# A minibinder against a DUF2190 family protein

The target, a DUF2190 family protein from Eubacteriales (possibly a single domain of it): MNYNQIGDVTATFRTSGNVLVGDLVSLKENSTVQSAAADEEIIGVCVSKNGIYAGVQVRGGVTVACADSALKVGYRQLKAAADNKIALGTAGAYHLVVSVDTAAETAMVLL

The starting binder, 73 residues long: SNEVERFMRVTVTHENPSLNRTYQFPRIRPGMTFEELFRLHGTTIAEFESDARRYHRNRGYPSVTIRYEERRQ

Predicted complex (target, then binder):
């Protein structure tokens, strides 16, 4: 299943530090993203770079590595974990976890 | 979801495996290479690897191994 044509929203941000394509990102300051550190709120995934600017998908479906073996489908509070992974959080926004692949240690989530 | 096998995976590993980073990229078509994938994202394999090494070096991890996996079953 492919969510990239329905509900996907991408916006351009400045980057702070080294942001890689594929990184989960958080806001550092006004209009500026950084690679999300552990416990930070996830605002999207970097899908392109041009110099100091990143295209960030802020809505729609993404597949991401999962640090938490207890993650289940449904609306869950999520945060960034170390090393470009998601984990269950105890606060913040809910994201719909569409599927979990325990063998691959990944989940599909809607931002 | 029935699209699990449509992803290309890059794994960046360190001697401490808890610090590994894994990237999942959608495969747009069968046979897509990682070079084509990265070009669609506005980058190259060389730039991605340079960025990944710099990311880890800046966190105190001076070397990593980068692996590319094109298929899942």
């Amino acid at each position: 299943m492919n969510y990239n044509q329905i509900g996907d929203v991408t916006a351009t941000f400045r980057t702070s530090g080294n942001v890689l394509v594929g990184d989960l990102v958080s806001l550092k300051e006004n209009s500026t993203v950084q690679s999300a550190a552990a416990d930070e709120e996830i605002i999207g995934v970097c899908v392109s770079k041009n110099g100091i600017y990143a295209g960030v998908q802020v809505r729609g479906g993404v597949t991401v590595a999962c640090a938490d073996s207890a993650l289940k489908v449904g609306y869950r509070q999520l945060k960034a974990a170390a090393d470009n992974k998601i984990a269950l959080g105890t606060a913040g926004a809910y994201h719909l976890v569409v599927s979990v692949d325990t063998a691959a240690e990944t989940a599909m989530v809607l931002l | 979801s029935n699209e699990v096998e449509r992803f290309m995976r890059v794994t960046v590993t360190h001697e401490n495996p808890s610090l590994n980073r894994t990237y999942q990229f959608p495969r747009i078509r069968p046979g897509m290479t990682f070079e084509e994938l990265f070009r669609l994202h506005g980058t190259t394999i060389a730039e991605f690897e340079s960025d990944a090494r710099r990311y880890h070096r800046n966190r105190g991890y001076p070397s990593v191994t980068i692996r590319y996996e094109e298929r899942r079953q």

The site on the target is built mostly from strands, including G22 and D23, V47 to K49, T63 to A65, N84 and T106. Loops add N18, L20, V21, D83 and A104, so the surface mixes small hydrophobic side chains with polar and charged ones.

All structures and effects on binding here come from computational prediction of the interface, and none is measured. Each step is compared with the reference, the best design up to that point. At first this is the starting binder, which has no reliable placement on the target.

## Strand 2 and the two helices

The first step changes Q to I at position 24, in the binder's second strand, and is predicted to stabilize the complex. The binder now settles into a defined pose, with I24 against target T63, V64, A65 and T106. These small residues offer methyl groups, which probably suit a branched hydrocarbon better than glutamine's polar amide. This design becomes the reference.

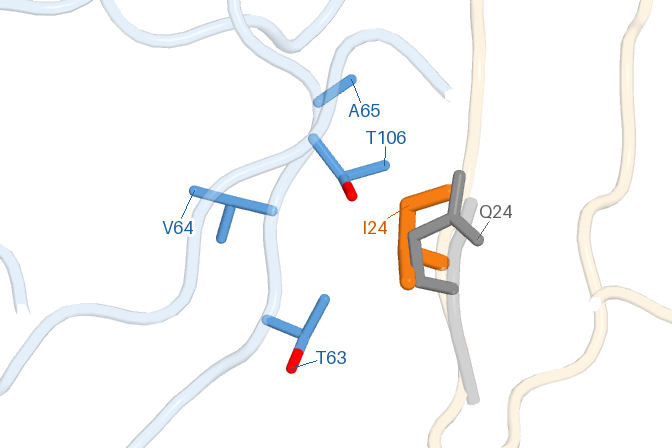
Q to I at position 24 beside target T63, V64, A65 and T106, with the old side chain gray, the new one orange and target residues blue. These views use one predicted model apiece and draw its polar contacts as dashes; the text goes by what most predictions agree on, which may be fewer bonds.

With A to L at position 52, in helix 2, the modelled interaction gets stronger. Alanine only grazes target L20, whereas the longer leucine rests against it. Binder Y23 also gains a hydrogen bond to target D23, and binder Y55 meets target N18, although binder H41 loses its packing against target V47. The benefit may come from these adjustments as well as from the leucine contact. L52 is kept.

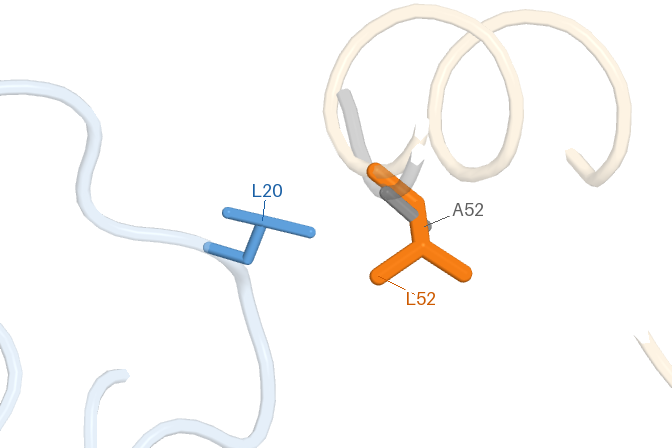
A to L at position 52, with target L20.

Changing H to Q at position 41, in helix 1, is predicted to impair binding. The histidine lies against target V21 and hydrogen bonds to the backbone of target V47. Glutamine touches both valines but does not make that bond, and binder P26 comes away from target T63. The rigid ring probably presents its polar group more accurately than a flexible amide can. H41 stays.

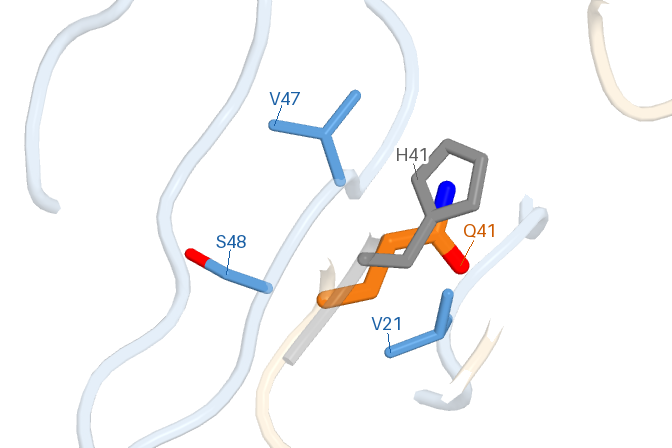
H to Q at position 41, with target V21, V47 and S48.

## Around target L20 and D23

The next step combines Y to F at position 23, F to I at position 25 and Y to L at position 55, and is predicted to be deleterious. Without its hydroxyl, binder F23 cannot hydrogen bond to target D23, and it lies against target L20 and G22. Binder I25 keeps target V21 but loses G22, while binder L55 only brushes target N18, where tyrosine covered both N18 and L20. Contacts elsewhere come and go, including a loss between binder F7 and target A104. Each change gives something up, so none can be singled out, and all are discarded.

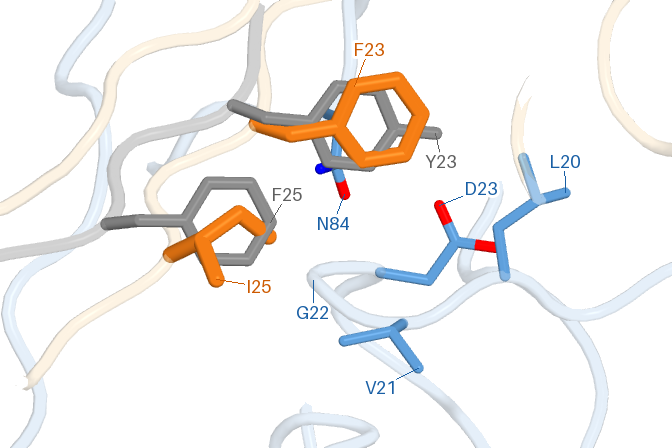
Y to F at position 23 and F to I at position 25, with target L20, V21, G22, D23 and N84.

Together, P to F at position 26, I to T at position 28 and D to Y at position 51 are predicted to destabilize the complex severely. No dependable pose remains. In the reference, binder P26 touches target T63, and binder I28 has no lasting target contact. Binder D51 rests on target L20, forms a salt bridge with target K49 and hydrogen bonds through its backbone to target N18. Tyrosine cannot replace that charge, but the other changes could also disturb the binder's fold. The reference stands.

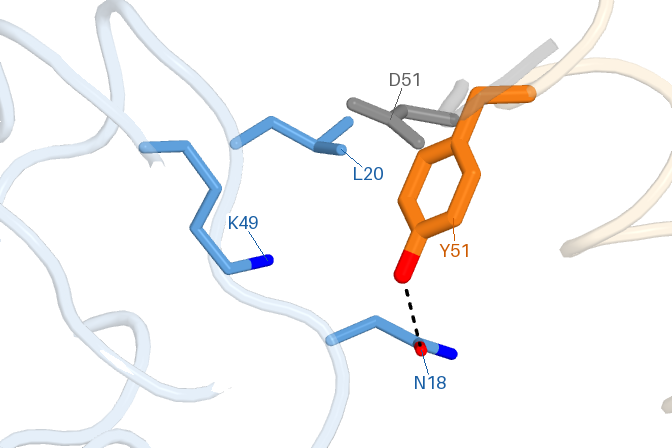
D to Y at position 51, with target N18, L20 and K49.

On its own, R to Y at position 21 is predicted to impair binding greatly. This strand 2 arginine pairs with target D23 and lies along target N84, and with tyrosine the binder has no reliable placement. The site seems to need a positive charge on a long, flexible arm, though this change cannot separate charge from shape. R21 is retained.

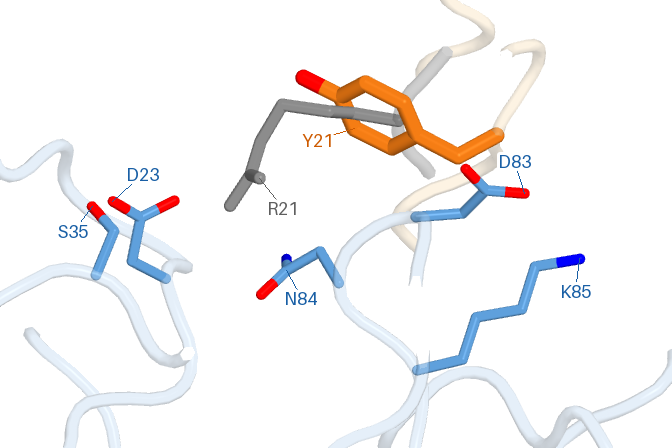
R to Y at position 21, with the variant laid onto the earlier design's pose, near target D23, S35, D83, N84 and K85.

## The loop after strand 2 and the helical face

R to L at position 27, in the loop after strand 2, is predicted to improve binding. The arginine only skims target M1, the leucine has no persistent partner, and binder P26 loses its contact with target T63. The contacts do not explain the gain. L27 joins the reference.

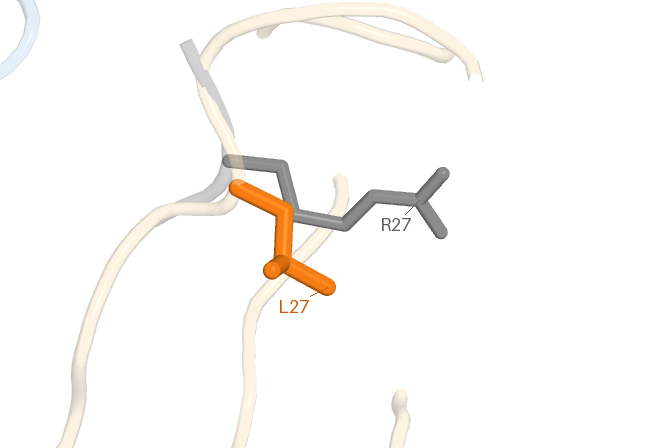
R to L at position 27, with no target residue close enough to draw.

For I to R at position 45, the predicted effect is neutral. Neither side chain engages the target steadily from this spot on helix 2, which may be why so different a chemistry is tolerated. I45 stays.

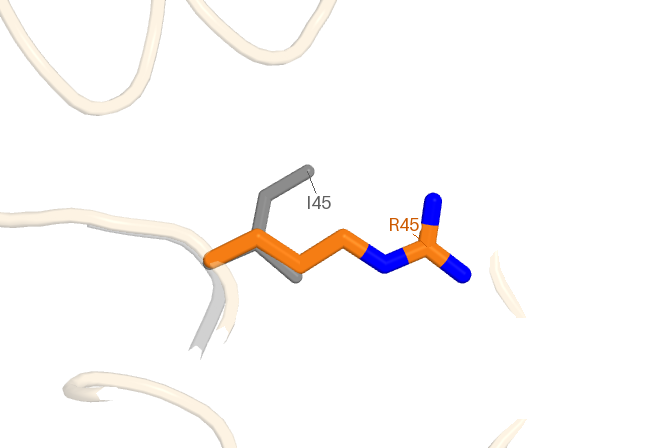
I to R at position 45, with no target residue within drawing range.

The modelled interaction gets weaker with D to A at position 51. Alanine still touches target L20, but the salt bridge to target K49 is gone. Binder R54 also no longer sits near that lysine, yet relief from this like-charge pairing apparently does not make up the loss. The aspartate is kept.

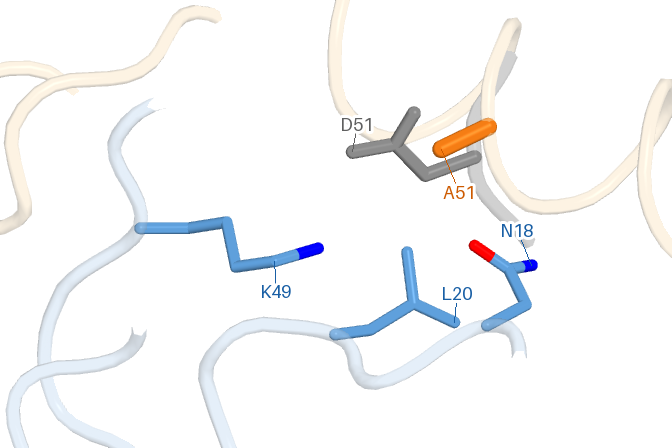
D to A at position 51, with target N18, L20 and K49.

H to Q at position 41, now tried in the reference that carries L27, is predicted to be strongly deleterious. Glutamine again lacks the hydrogen bond to the backbone of target V47, and here it packs only against target V21. Binder F7 also loses target T106. The missing bond is common to both attempts, which suggests that it helps anchor helix 1. H41 remains.

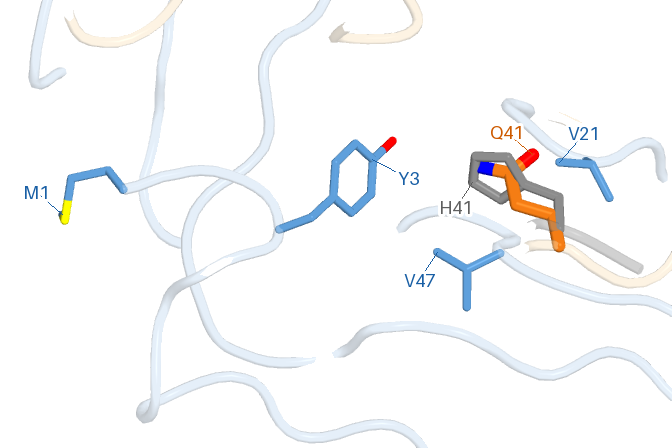
H to Q at position 41, with target M1, Y3, V21 and V47.

A step with I to L at position 28, L to A at position 52 and H to Y at position 56 leaves predicted binding about the same. Binder positions 28 and 56 have no steady target contact before or after. Binder A52 largely withdraws from target L20, while binder Y23 picks up contacts with target L20 and N84. That may compensate, so the leucine's earlier benefit appears to depend on its surroundings. The reference is unchanged.

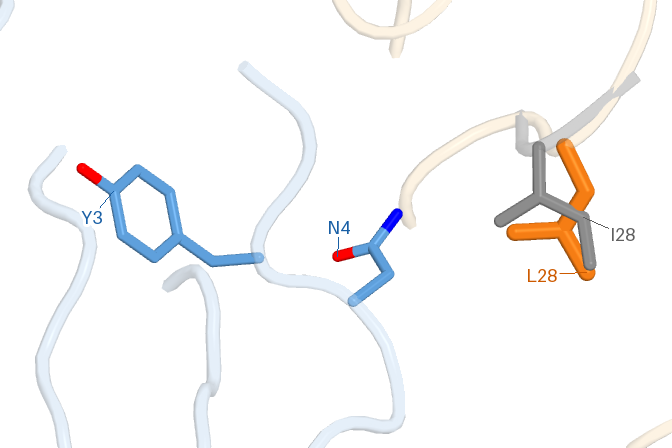
I to L at position 28, with target Y3 and N4.

## Target T63 to A65 and K49

Reversing the first change, with I to Q at position 24, is predicted to destabilize the complex sharply. Glutamine holds none of the isoleucine's contacts with target T63, V64, A65 and T106, and the pose shifts. Binder F7 leaves target A104 and T106, and the backbone hydrogen bond between binder T22 and target D83 breaks. I24 thus seems to hold its neighbours in register as well as covering its own patch, and it is retained.

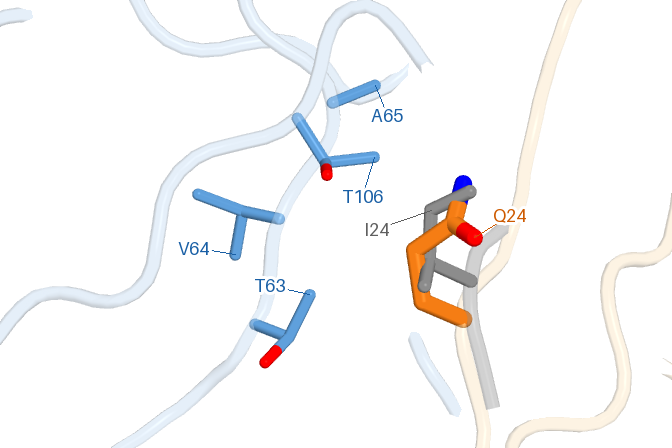
I to Q at position 24, with target T63, V64, A65 and T106.

D to M at position 51 is predicted to impair binding. As with alanine, contact with target L20 survives, the salt bridge to target K49 disappears, and binder R54 is no longer close to that lysine. Small and large nonpolar side chains both fall short, which points to the negative charge as what matters. D51 stays.

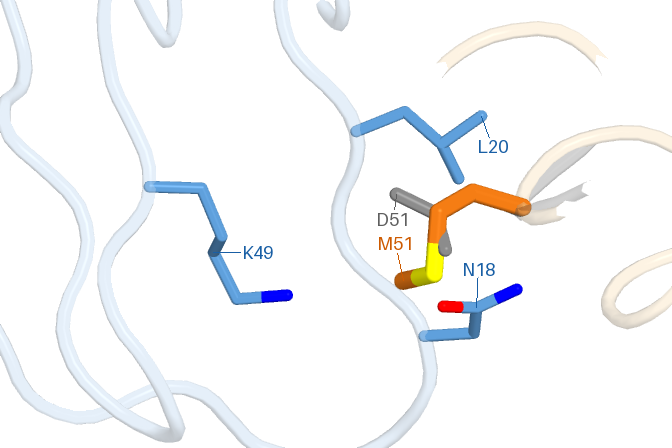
D to M at position 51, with target N18, L20 and K49.

## The periphery, with Y23 and H41

Three changes, E to A at position 3, H to Y at position 56 and P to G at position 62, are together predicted to be beneficial. Binder positions 3 and 62 are in loops and 56 is in helix 2, and none has a lasting target contact in either form. An effect on the binder's own conformation is possible, but the contacts give no explanation, and no single change can take the credit. All three are carried forward.

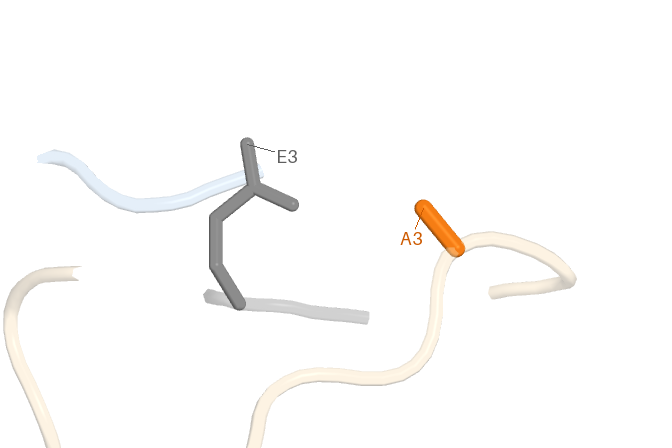
E to A at position 3, with the old binder laid onto the new pose and no target residue close enough to draw.

With E to K at position 5, Y to H at position 23 and H to Q at position 41, the modelled interaction gets much weaker. The binder can no longer be placed with confidence. Binder E5 has no steady partner in the reference, but binder Y23 and H41 hydrogen bond to target D23 and the V47 backbone, respectively. Q41 is already unfavorable alone, and the other changes may add to the damage. None is kept.

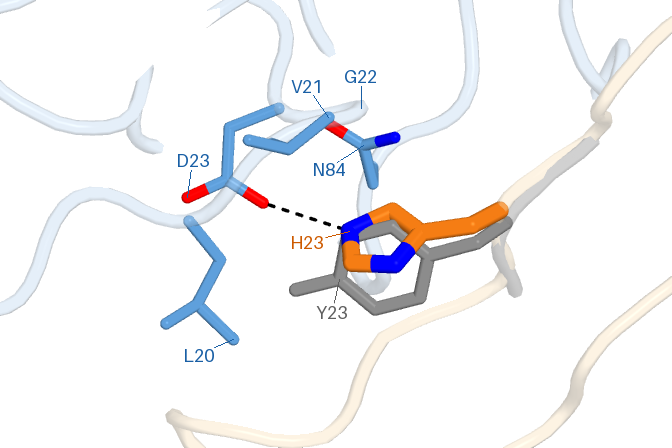
Y to H at position 23, with target L20, V21, G22, D23 and N84.

E to Q at position 5, in strand 1, is predicted to be neutral. The glutamine gains a hydrogen bond to target N2, but a bond at the edge of an interface may offer little over one to water. E5 remains.

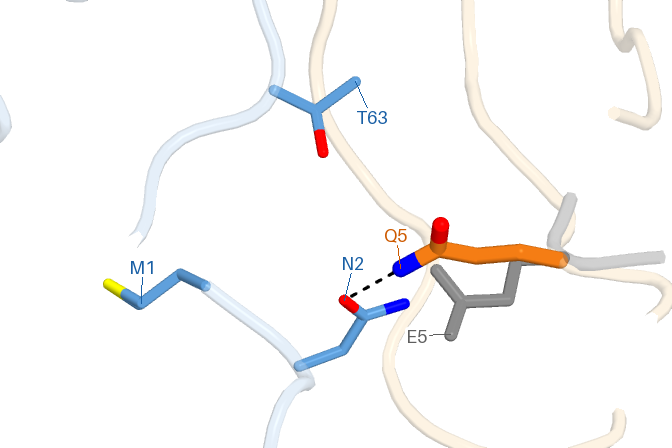
E to Q at position 5, with target M1, N2 and T63.

Changing Q to M at position 73, at the end of strand 3, makes no appreciable difference to predicted binding. Glutamine lies against target D101 and hydrogen bonds to target T106, whereas methionine only grazes target T63 and D101. These terminal contacts seem to contribute little, and the reference keeps Q73.

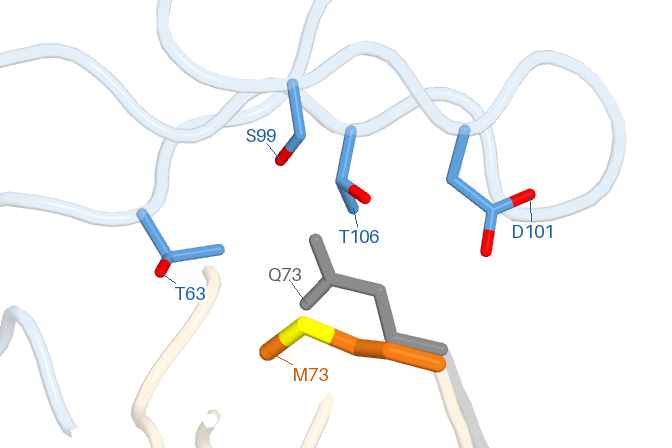
Q to M at position 73, with target T63, S99, D101 and T106.

## The whole interface

The best design overall carries A3, I24, L27, L52, Y56 and G62. It has a confidently modelled interface and is predicted to bind far better than the starting binder.

Its sequence: SNAVERFMRVTVTHENPSLNRTYIFPLIRPGMTFEELFRLHGTTIAEFESDLRRYYRNRGYGSVTIRYEERRQ

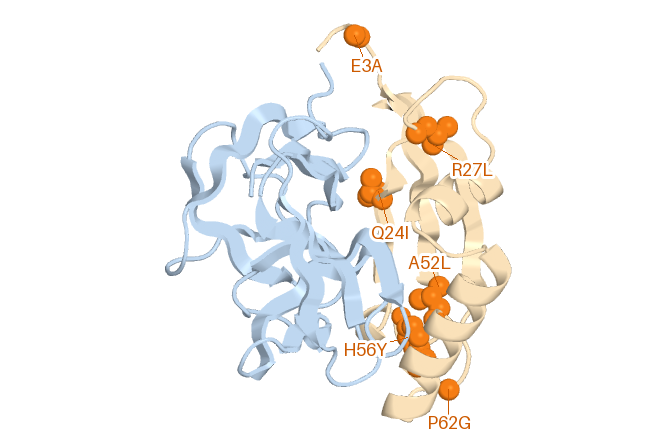
The final complex, with the target pale blue, the binder pale orange and side chains that differ from the start shown as orange spheres.

The predictions favor a binder anchored through strand 2. Position 24 calls for a hydrophobic side chain such as isoleucine against target T63, V64, A65 and T106, and position 21 for arginine paired with target D23. Alongside them, binder T22 makes a backbone hydrogen bond with target D83, and binder F7 covers target A104 and T106. Aromatic Y23 and F25 lie over target V21 to D23 and look worth keeping, although neither is tested alone.

On the helices, the predictions favor histidine at 41, bonded to the backbone of target V47, and aspartate at 51, facing target K49. Binder F48, L52 and Y55 surround target L20, with the leucine helpful in one setting and replaceable in another. The changes to avoid are glutamine at 24 or 41, tyrosine at 21 and loss of the charge at 51. Binder positions 5, 45 and 73 tolerate the single changes tried, and the predicted gains away from the contact surface remain unexplained.